Tuning a nanobody against a clostridial LXG domain-containing protein

The target is an LXG domain-containing protein from Clostridium.

Target sequence: MDKQIELKRLIADFNVVVNRLNKADKYFNNESDRKCTDEDFEKFEPTYTSLLKQASEFANRIENFIGRPLTTYESLHGINI

Starting nanobody, numbered sequentially along the chain: QVQLQESGGGLVQAGGSLRLSCAVSGSISNIKIMDWYRQAPGKQRELVASLIFGSITKYADSVKGRFTITRDNAKNTVYLQMNSLKPEDTAVYYCHAAKGLLSLWVEGLQYWGQGTQVTVSS

This is the structural model for those sequences.
Amino acid sequence: MDKQIELKRLIADFNVVVNRLNKADKYFNNESDRKCTDEDFEKFEPTYTSLLKQASEFANRIENFIGRPLTTYESLHGINI
Amino acid sequence: QVQLQESGGGLVQAGGSLRLSCAVSGSISNIKIMDWYRQAPGKQRELVASLIFGSITKYADSVKGRFTITRDNAKNTVYLQMNSLKPEDTAVYYCHAAKGLLSLWVEGLQYWGQGTQVTVSS
């Protein structure tokens, strides 16, 4: 019971981080009227570094729970609950 | 499955130029980050140039102003134009790809080529 609740919380947190990284990917891929610059990316760099670290930490913990590596889809788009 | 194939390496005299190519094949949707790395004998692999999200470029200080990374989307190919080559640029050059920012931390979502040798003689 507590194990199932913890896994659901890890998956939710992982999915939030993955969503934020994908939104950043869209922004820096110039999917708006405003073009991204090196300066824009430099300002974001500390944030994306933190998000990458969080995603890695959540992914490792989830993999330990489920006994398998995440799939490519799960790693890029999050895990279906 | 993404496969990367480098080409264009060779022997060149100092002051010369080479253009490296990295052809991308396989499932290439959402490849957003393309890099060139190099590794000289007895040294660690180092980042040389990055093309991030198709327009953001980054270069190692040692190659700024001499090297240029570009992409041809129609050919699914990334280029490294290397000008004013020095003996210190001698290395195996590797192409590297990732599908986005998240992919930089997920080992199975990064892809590497086999490398191409660049040798710069004085």

The structures and binding outcomes below are all computer predictions rather than measurements.

The first variant made the change L102->R in the binder's CDR3, where the leucine lay against the target's V18, L21 and L76. With this change, the predicted affinity fell below that of the starting design, which remained the baseline. The model could not place the variant reliably. A long, charged side chain was probably a poor match for those nonpolar neighbors.

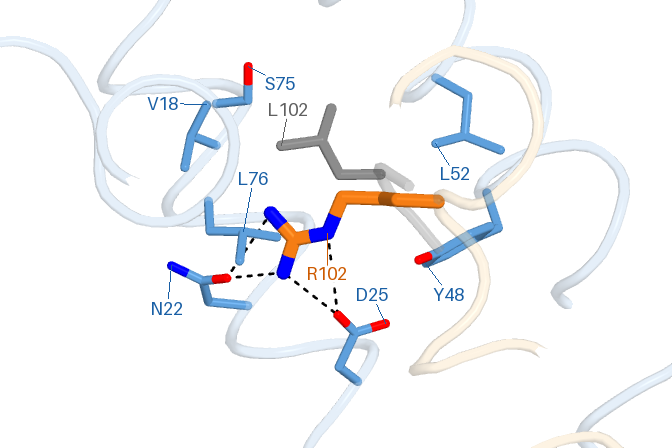
L102->R near target V18, N22, D25, Y48, L52, S75 and L76, with the old side chain in gray, the new one in orange and target residues in blue. Throughout, dashed lines are the polar contacts of just the one model drawn; a bond that most other predictions lack is treated as absent in the text.

Next came T57->Y in CDR2, at a threonine that only grazed the target's D38. The modelled binder likely ranked below the baseline, and the change was set aside. Its position on the target was uncertain, and the threonine's faint contact did not explain the drop.

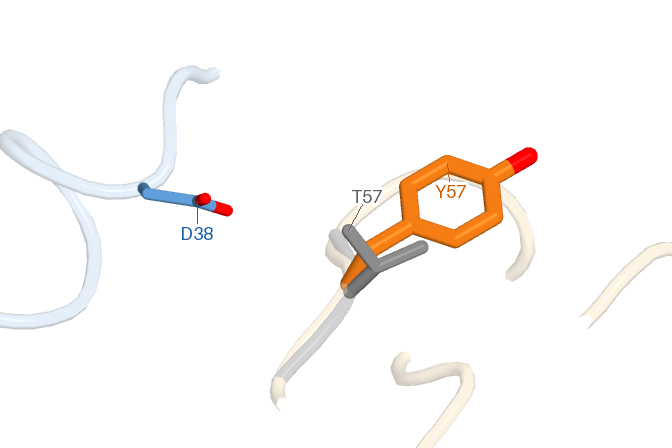
T57->Y beside target D38, with the variant laid onto the earlier design's pose.

T57->Y was then paired with W105->Y in CDR3, where the tryptophan rested on the target's S56. Together they yielded a looser predicted binder than the baseline, and neither was kept. No dependable complex emerged. Since T57->Y had already fared worse alone, this said little about position 105.

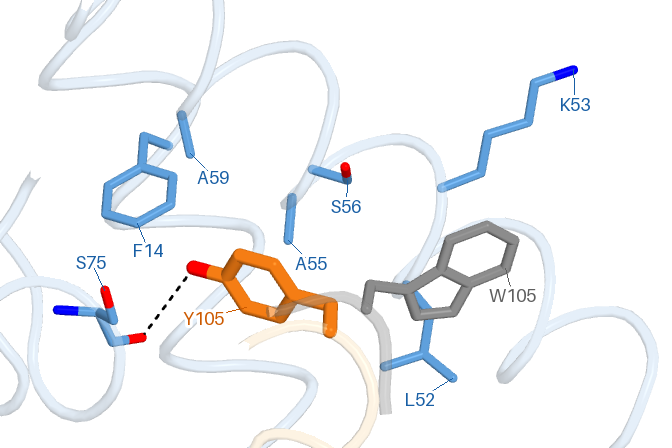
W105->Y among target F14, L52, K53, A55, S56, A59 and S75.

Another variant combined I52->L in CDR2 with L102->V in CDR3. The isoleucine touched the target's F41, and the leucine touched its V18, L21 and L76. Relative to the baseline, the pair was predicted to bind far better, and it became the new baseline.

The binder's L52 stayed on F41, while V102 kept L21 and L76, traded V18 for N22 and made a backbone hydrogen bond to the target's D25. Elsewhere, binder K32 gained a hydrogen bond to target N29, the backbone of binder T57 gained one to target D38, and binder L101 reached target A24, although binder K58 left F41. The reshaped hydrophobic side chains may have let both loops settle more snugly, but the credit could not be divided between them.

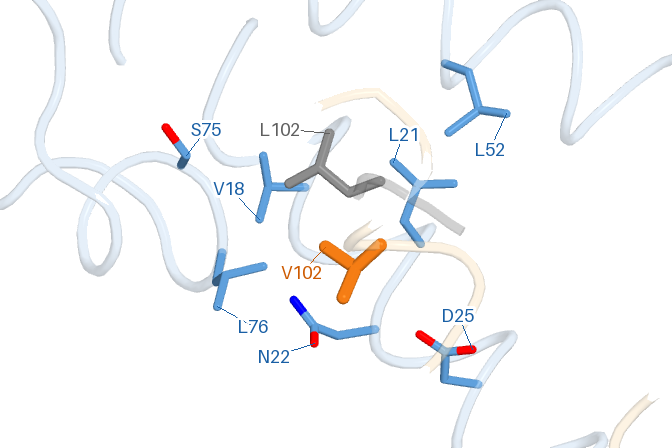
L102->V among target V18, L21, N22, D25, L52, S75 and L76.

The binder's CDR2 then received L52->I and K58->H. The leucine sat on the target's F41, and the lysine formed a salt bridge with its E45. With these changes, the computed affinity fell sharply, so the baseline stood. The binding mode was unresolved. Histidine is shorter than lysine and mostly uncharged, so it may have lost the salt bridge, but the return to isoleucine could also have been responsible.

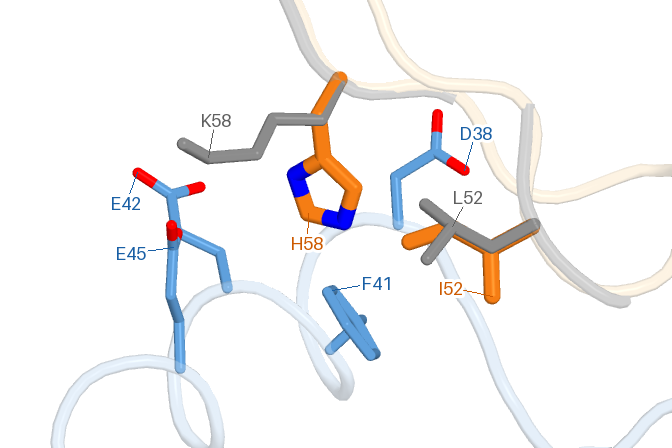
K58->H and L52->I near target D38, F41, E42 and E45, with the variant laid onto the earlier design's pose.

The next variant carried F53->I in CDR2 and L109->Y in CDR3. The phenylalanine lay across the target's D25, F28 and N29, and the leucine met its T72 and L76. In the predictions, this binder ranked far below the baseline and was dropped. It had no trustworthy placement, and either the lost ring at 53 or the added bulk at 109 might have been the cause.

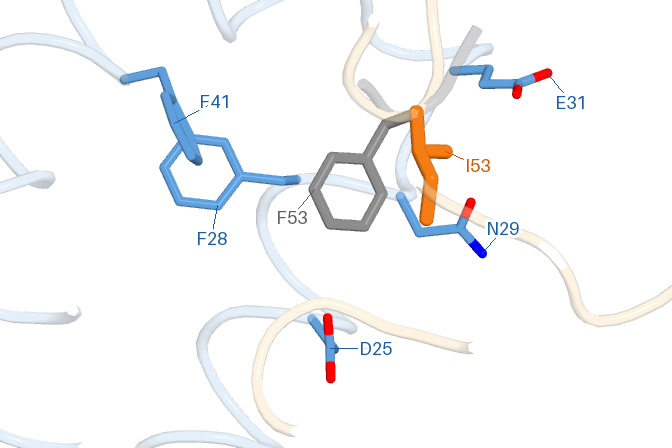
F53->I near target D25, F28, N29, E31 and F41, with the variant laid onto the earlier design's pose.

F53->I was also tried alone, replacing the same ring on the target's D25, F28 and N29. It yielded a much looser predicted binder than the baseline, again without a reliable complex. This change was therefore enough for a large loss, leaving the effect of L109->Y unknown. A branched aliphatic side chain probably could not reproduce the ring's broad, flat contact with F28 and its neighbors.

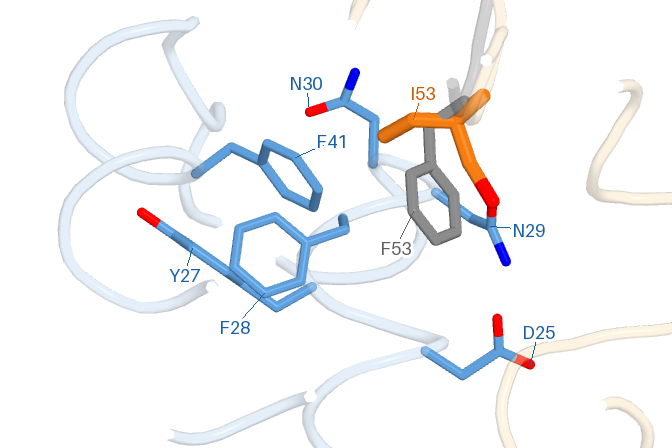
F53->I near target D25, Y27, F28, N29, N30 and F41.

T57->Y returned on the current baseline, where the threonine hydrogen-bonded to the target's D38 through both its backbone and its side chain. Relative to that baseline, the variant was predicted to bind better, and it was carried forward.

Y57 kept only the backbone bond, while binder W105 gained a hydrogen bond to the backbone of target S75. The local contacts offered no clear reason for the gain. The same change had fared worse before I52->L and L102->V, so its value apparently depended on how the rest of the binder sat.

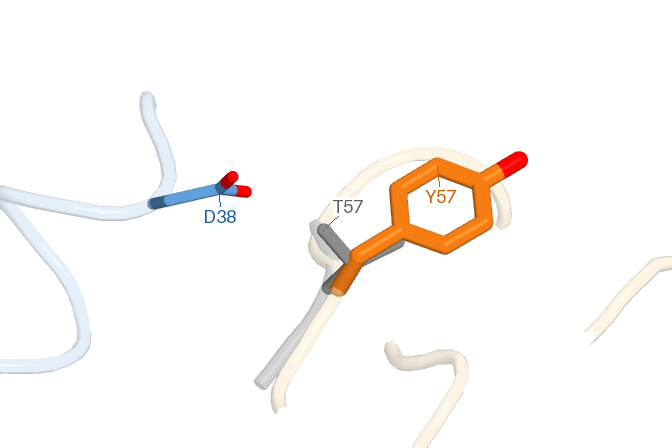
T57->Y next to target D38.

L101->H altered a CDR3 leucine nestled against the target's A24, D25, F41 and Y48, with its backbone hydrogen-bonded to D25. With this change, the predicted affinity fell steeply, and the leucine stayed. The model found no convincing arrangement for the complex. A rigid, polar imidazole was probably ill suited to a pocket lined largely by alanine and aromatic rings.

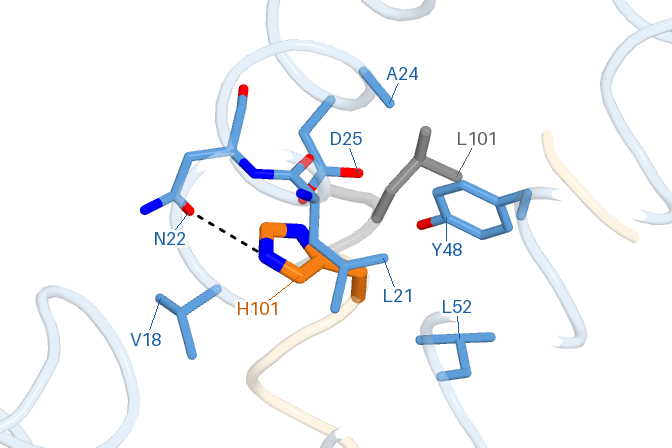
L101->H among target V18, L21, N22, A24, D25, Y48 and L52.

F53->K put a positive charge in place of the binder's ring on target D25, F28 and N29. The modelled variant ranked far below the baseline and was discarded. Its placement was too uncertain to read contacts from. Although lysine could in principle pair with D25, that prospect apparently did not make up for losing the aromatic surface.

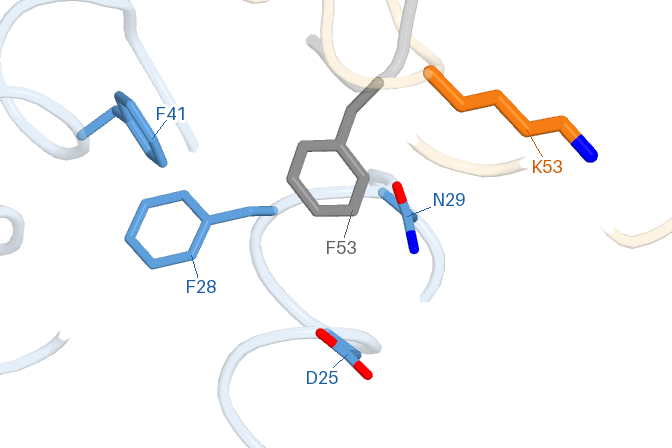
F53->K near target D25, F28, N29 and F41.

G100->S added a small side chain to a CDR3 glycine that just brushed the target's D25. It yielded a tighter predicted binder and became the baseline. The serine likewise only brushed D25, so the contacts did not account for the gain. One possibility was that replacing a flexible glycine steadied the loop leading into the binder's L101 and V102.

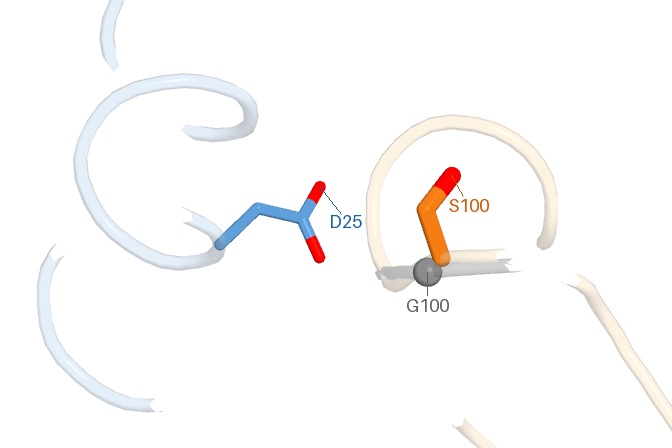
G100->S beside target D25.

F53->I was tested on this baseline too, where the phenylalanine still covered the target's D25, F28 and N29. Relative to the baseline, it was predicted to bind far worse and was not kept. The complex was once more poorly defined, suggesting that the gains at binder positions 57 and 100 had not eased the need for the ring.

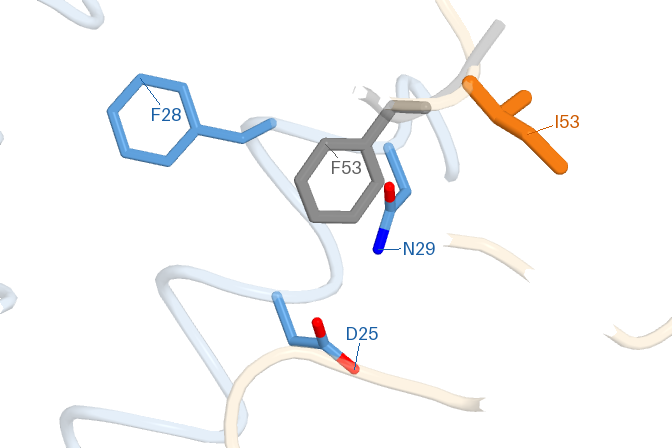
F53->I against target D25, F28 and N29.

F53->M offered a flexible, nonpolar side chain to the same patch of target D25, F28 and N29. With this change, the computed affinity fell a long way, and the baseline held. Methionine did reach the same target residues, so merely touching them was not enough. Taken with isoleucine and lysine, the result pointed to the flat, rigid shape of phenylalanine as the likely requirement.

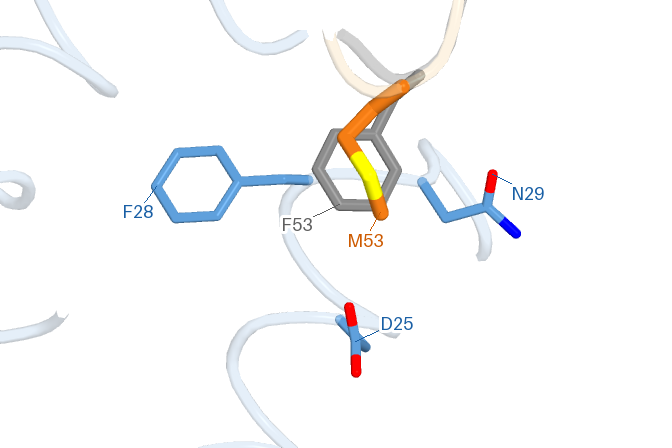
F53->M against target D25, F28 and N29.

W105->Y was then tried alone. By now the binder's tryptophan spread over the target's F14, L52, A55, S56, A59 and S75 and hydrogen-bonded to the S75 backbone. The variant was predicted to rank alongside the baseline, which kept its tryptophan.

Tyrosine lost F14 and A59 but preserved the other contacts, including the hydrogen bond, while binder V102 slipped off target N22. An aromatic ring with a hydrogen-bond donor seemed sufficient here, even with less reach.

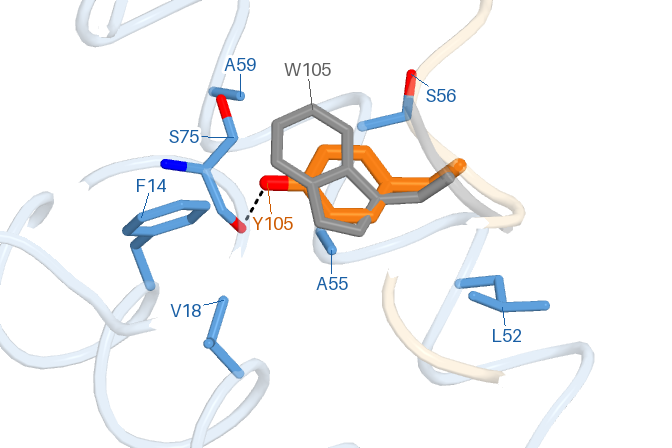
W105->Y among target F14, V18, L52, A55, S56, A59 and S75.

S100->D replaced the CDR3 serine that lightly touched the target's D25. It yielded a binder predicted to be about equivalent to the baseline, and serine was retained. The aspartate pressed against D25, bringing like charges close together. The added contact may have offset the repulsion, or simply having a residue less flexible than glycine may have mattered most.

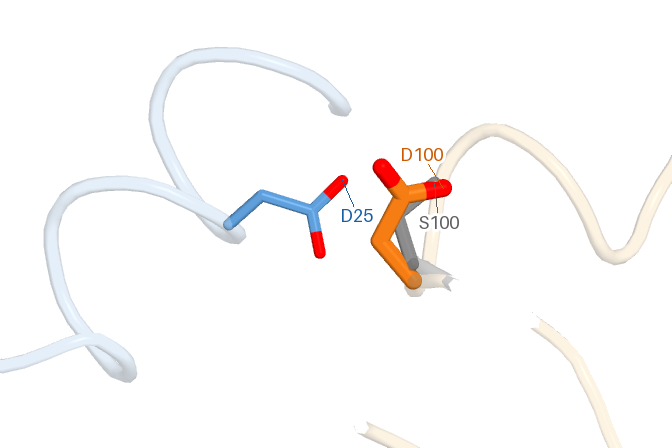
S100->D beside target D25.

L104->M changed a CDR3 leucine that leaned on the target's L52. Relative to the baseline, the variant was predicted to bind better, and it was adopted. Methionine kept that contact and extended to the target's Y48, which also gained a hydrogen bond from the backbone of binder L101, while binder F53 lost touch with target D25. The longer, unbranched side chain probably filled the space between the target's Y48 and L52 more fully.

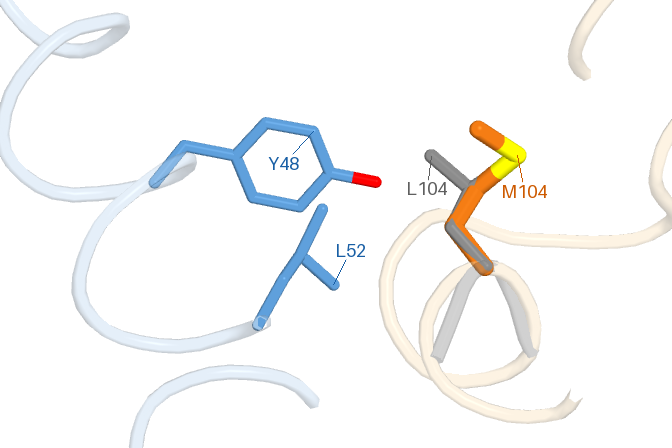
L104->M against target Y48 and L52.

That variant was the best overall, carrying I52->L, T57->Y, G100->S, L102->V and L104->M. It had a confidently modelled interface and was predicted to bind far better than the starting design.

Final sequence: QVQLQESGGGLVQAGGSLRLSCAVSGSISNIKIMDWYRQAPGKQRELVASLLFGSIYKYADSVKGRFTITRDNAKNTVYLQMNSLKPEDTAVYYCHAAKSLVSMWVEGLQYWGQGTQVTVSS

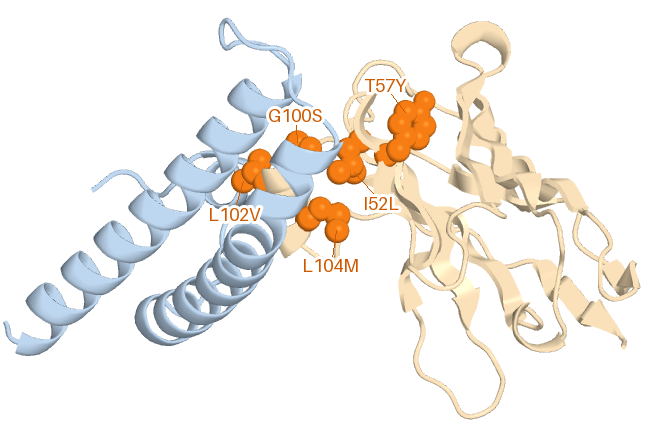
The whole final complex, with the target in pale blue, the binder in pale orange and the side chains that differ from the start as orange spheres.

Overall, the predictions favored a binder that covered the target's helical surface with well-fitted nonpolar side chains, supported by backbone hydrogen bonds to the target's D25, D38 and Y48. In CDR2, they favored phenylalanine at 53 against target F28 and N29, with the binder's L52 and I56 on target F41. Lysine at 58 supplied a salt bridge to target E45, though its importance was never isolated.

In CDR3, they favored leucine at 101 among target A24, F41 and Y48, and methionine at 104 across target Y48 and L52. Valine at 102 met target L21 and L76, though it was only introduced together with leucine at 52. Position 105 accepted tryptophan or tyrosine, each able to hydrogen-bond to the target's S75 backbone, and binder L109 stayed on target L76. At the edges, serine or aspartate suited position 100, while tyrosine at 57 helped only after the changes at 52 and 102.

The predictions argued against replacing the ring at binder position 53, even with another hydrophobic residue, and against putting polar or charged side chains such as histidine at 101 or arginine at 102 into the nonpolar heart of the interface.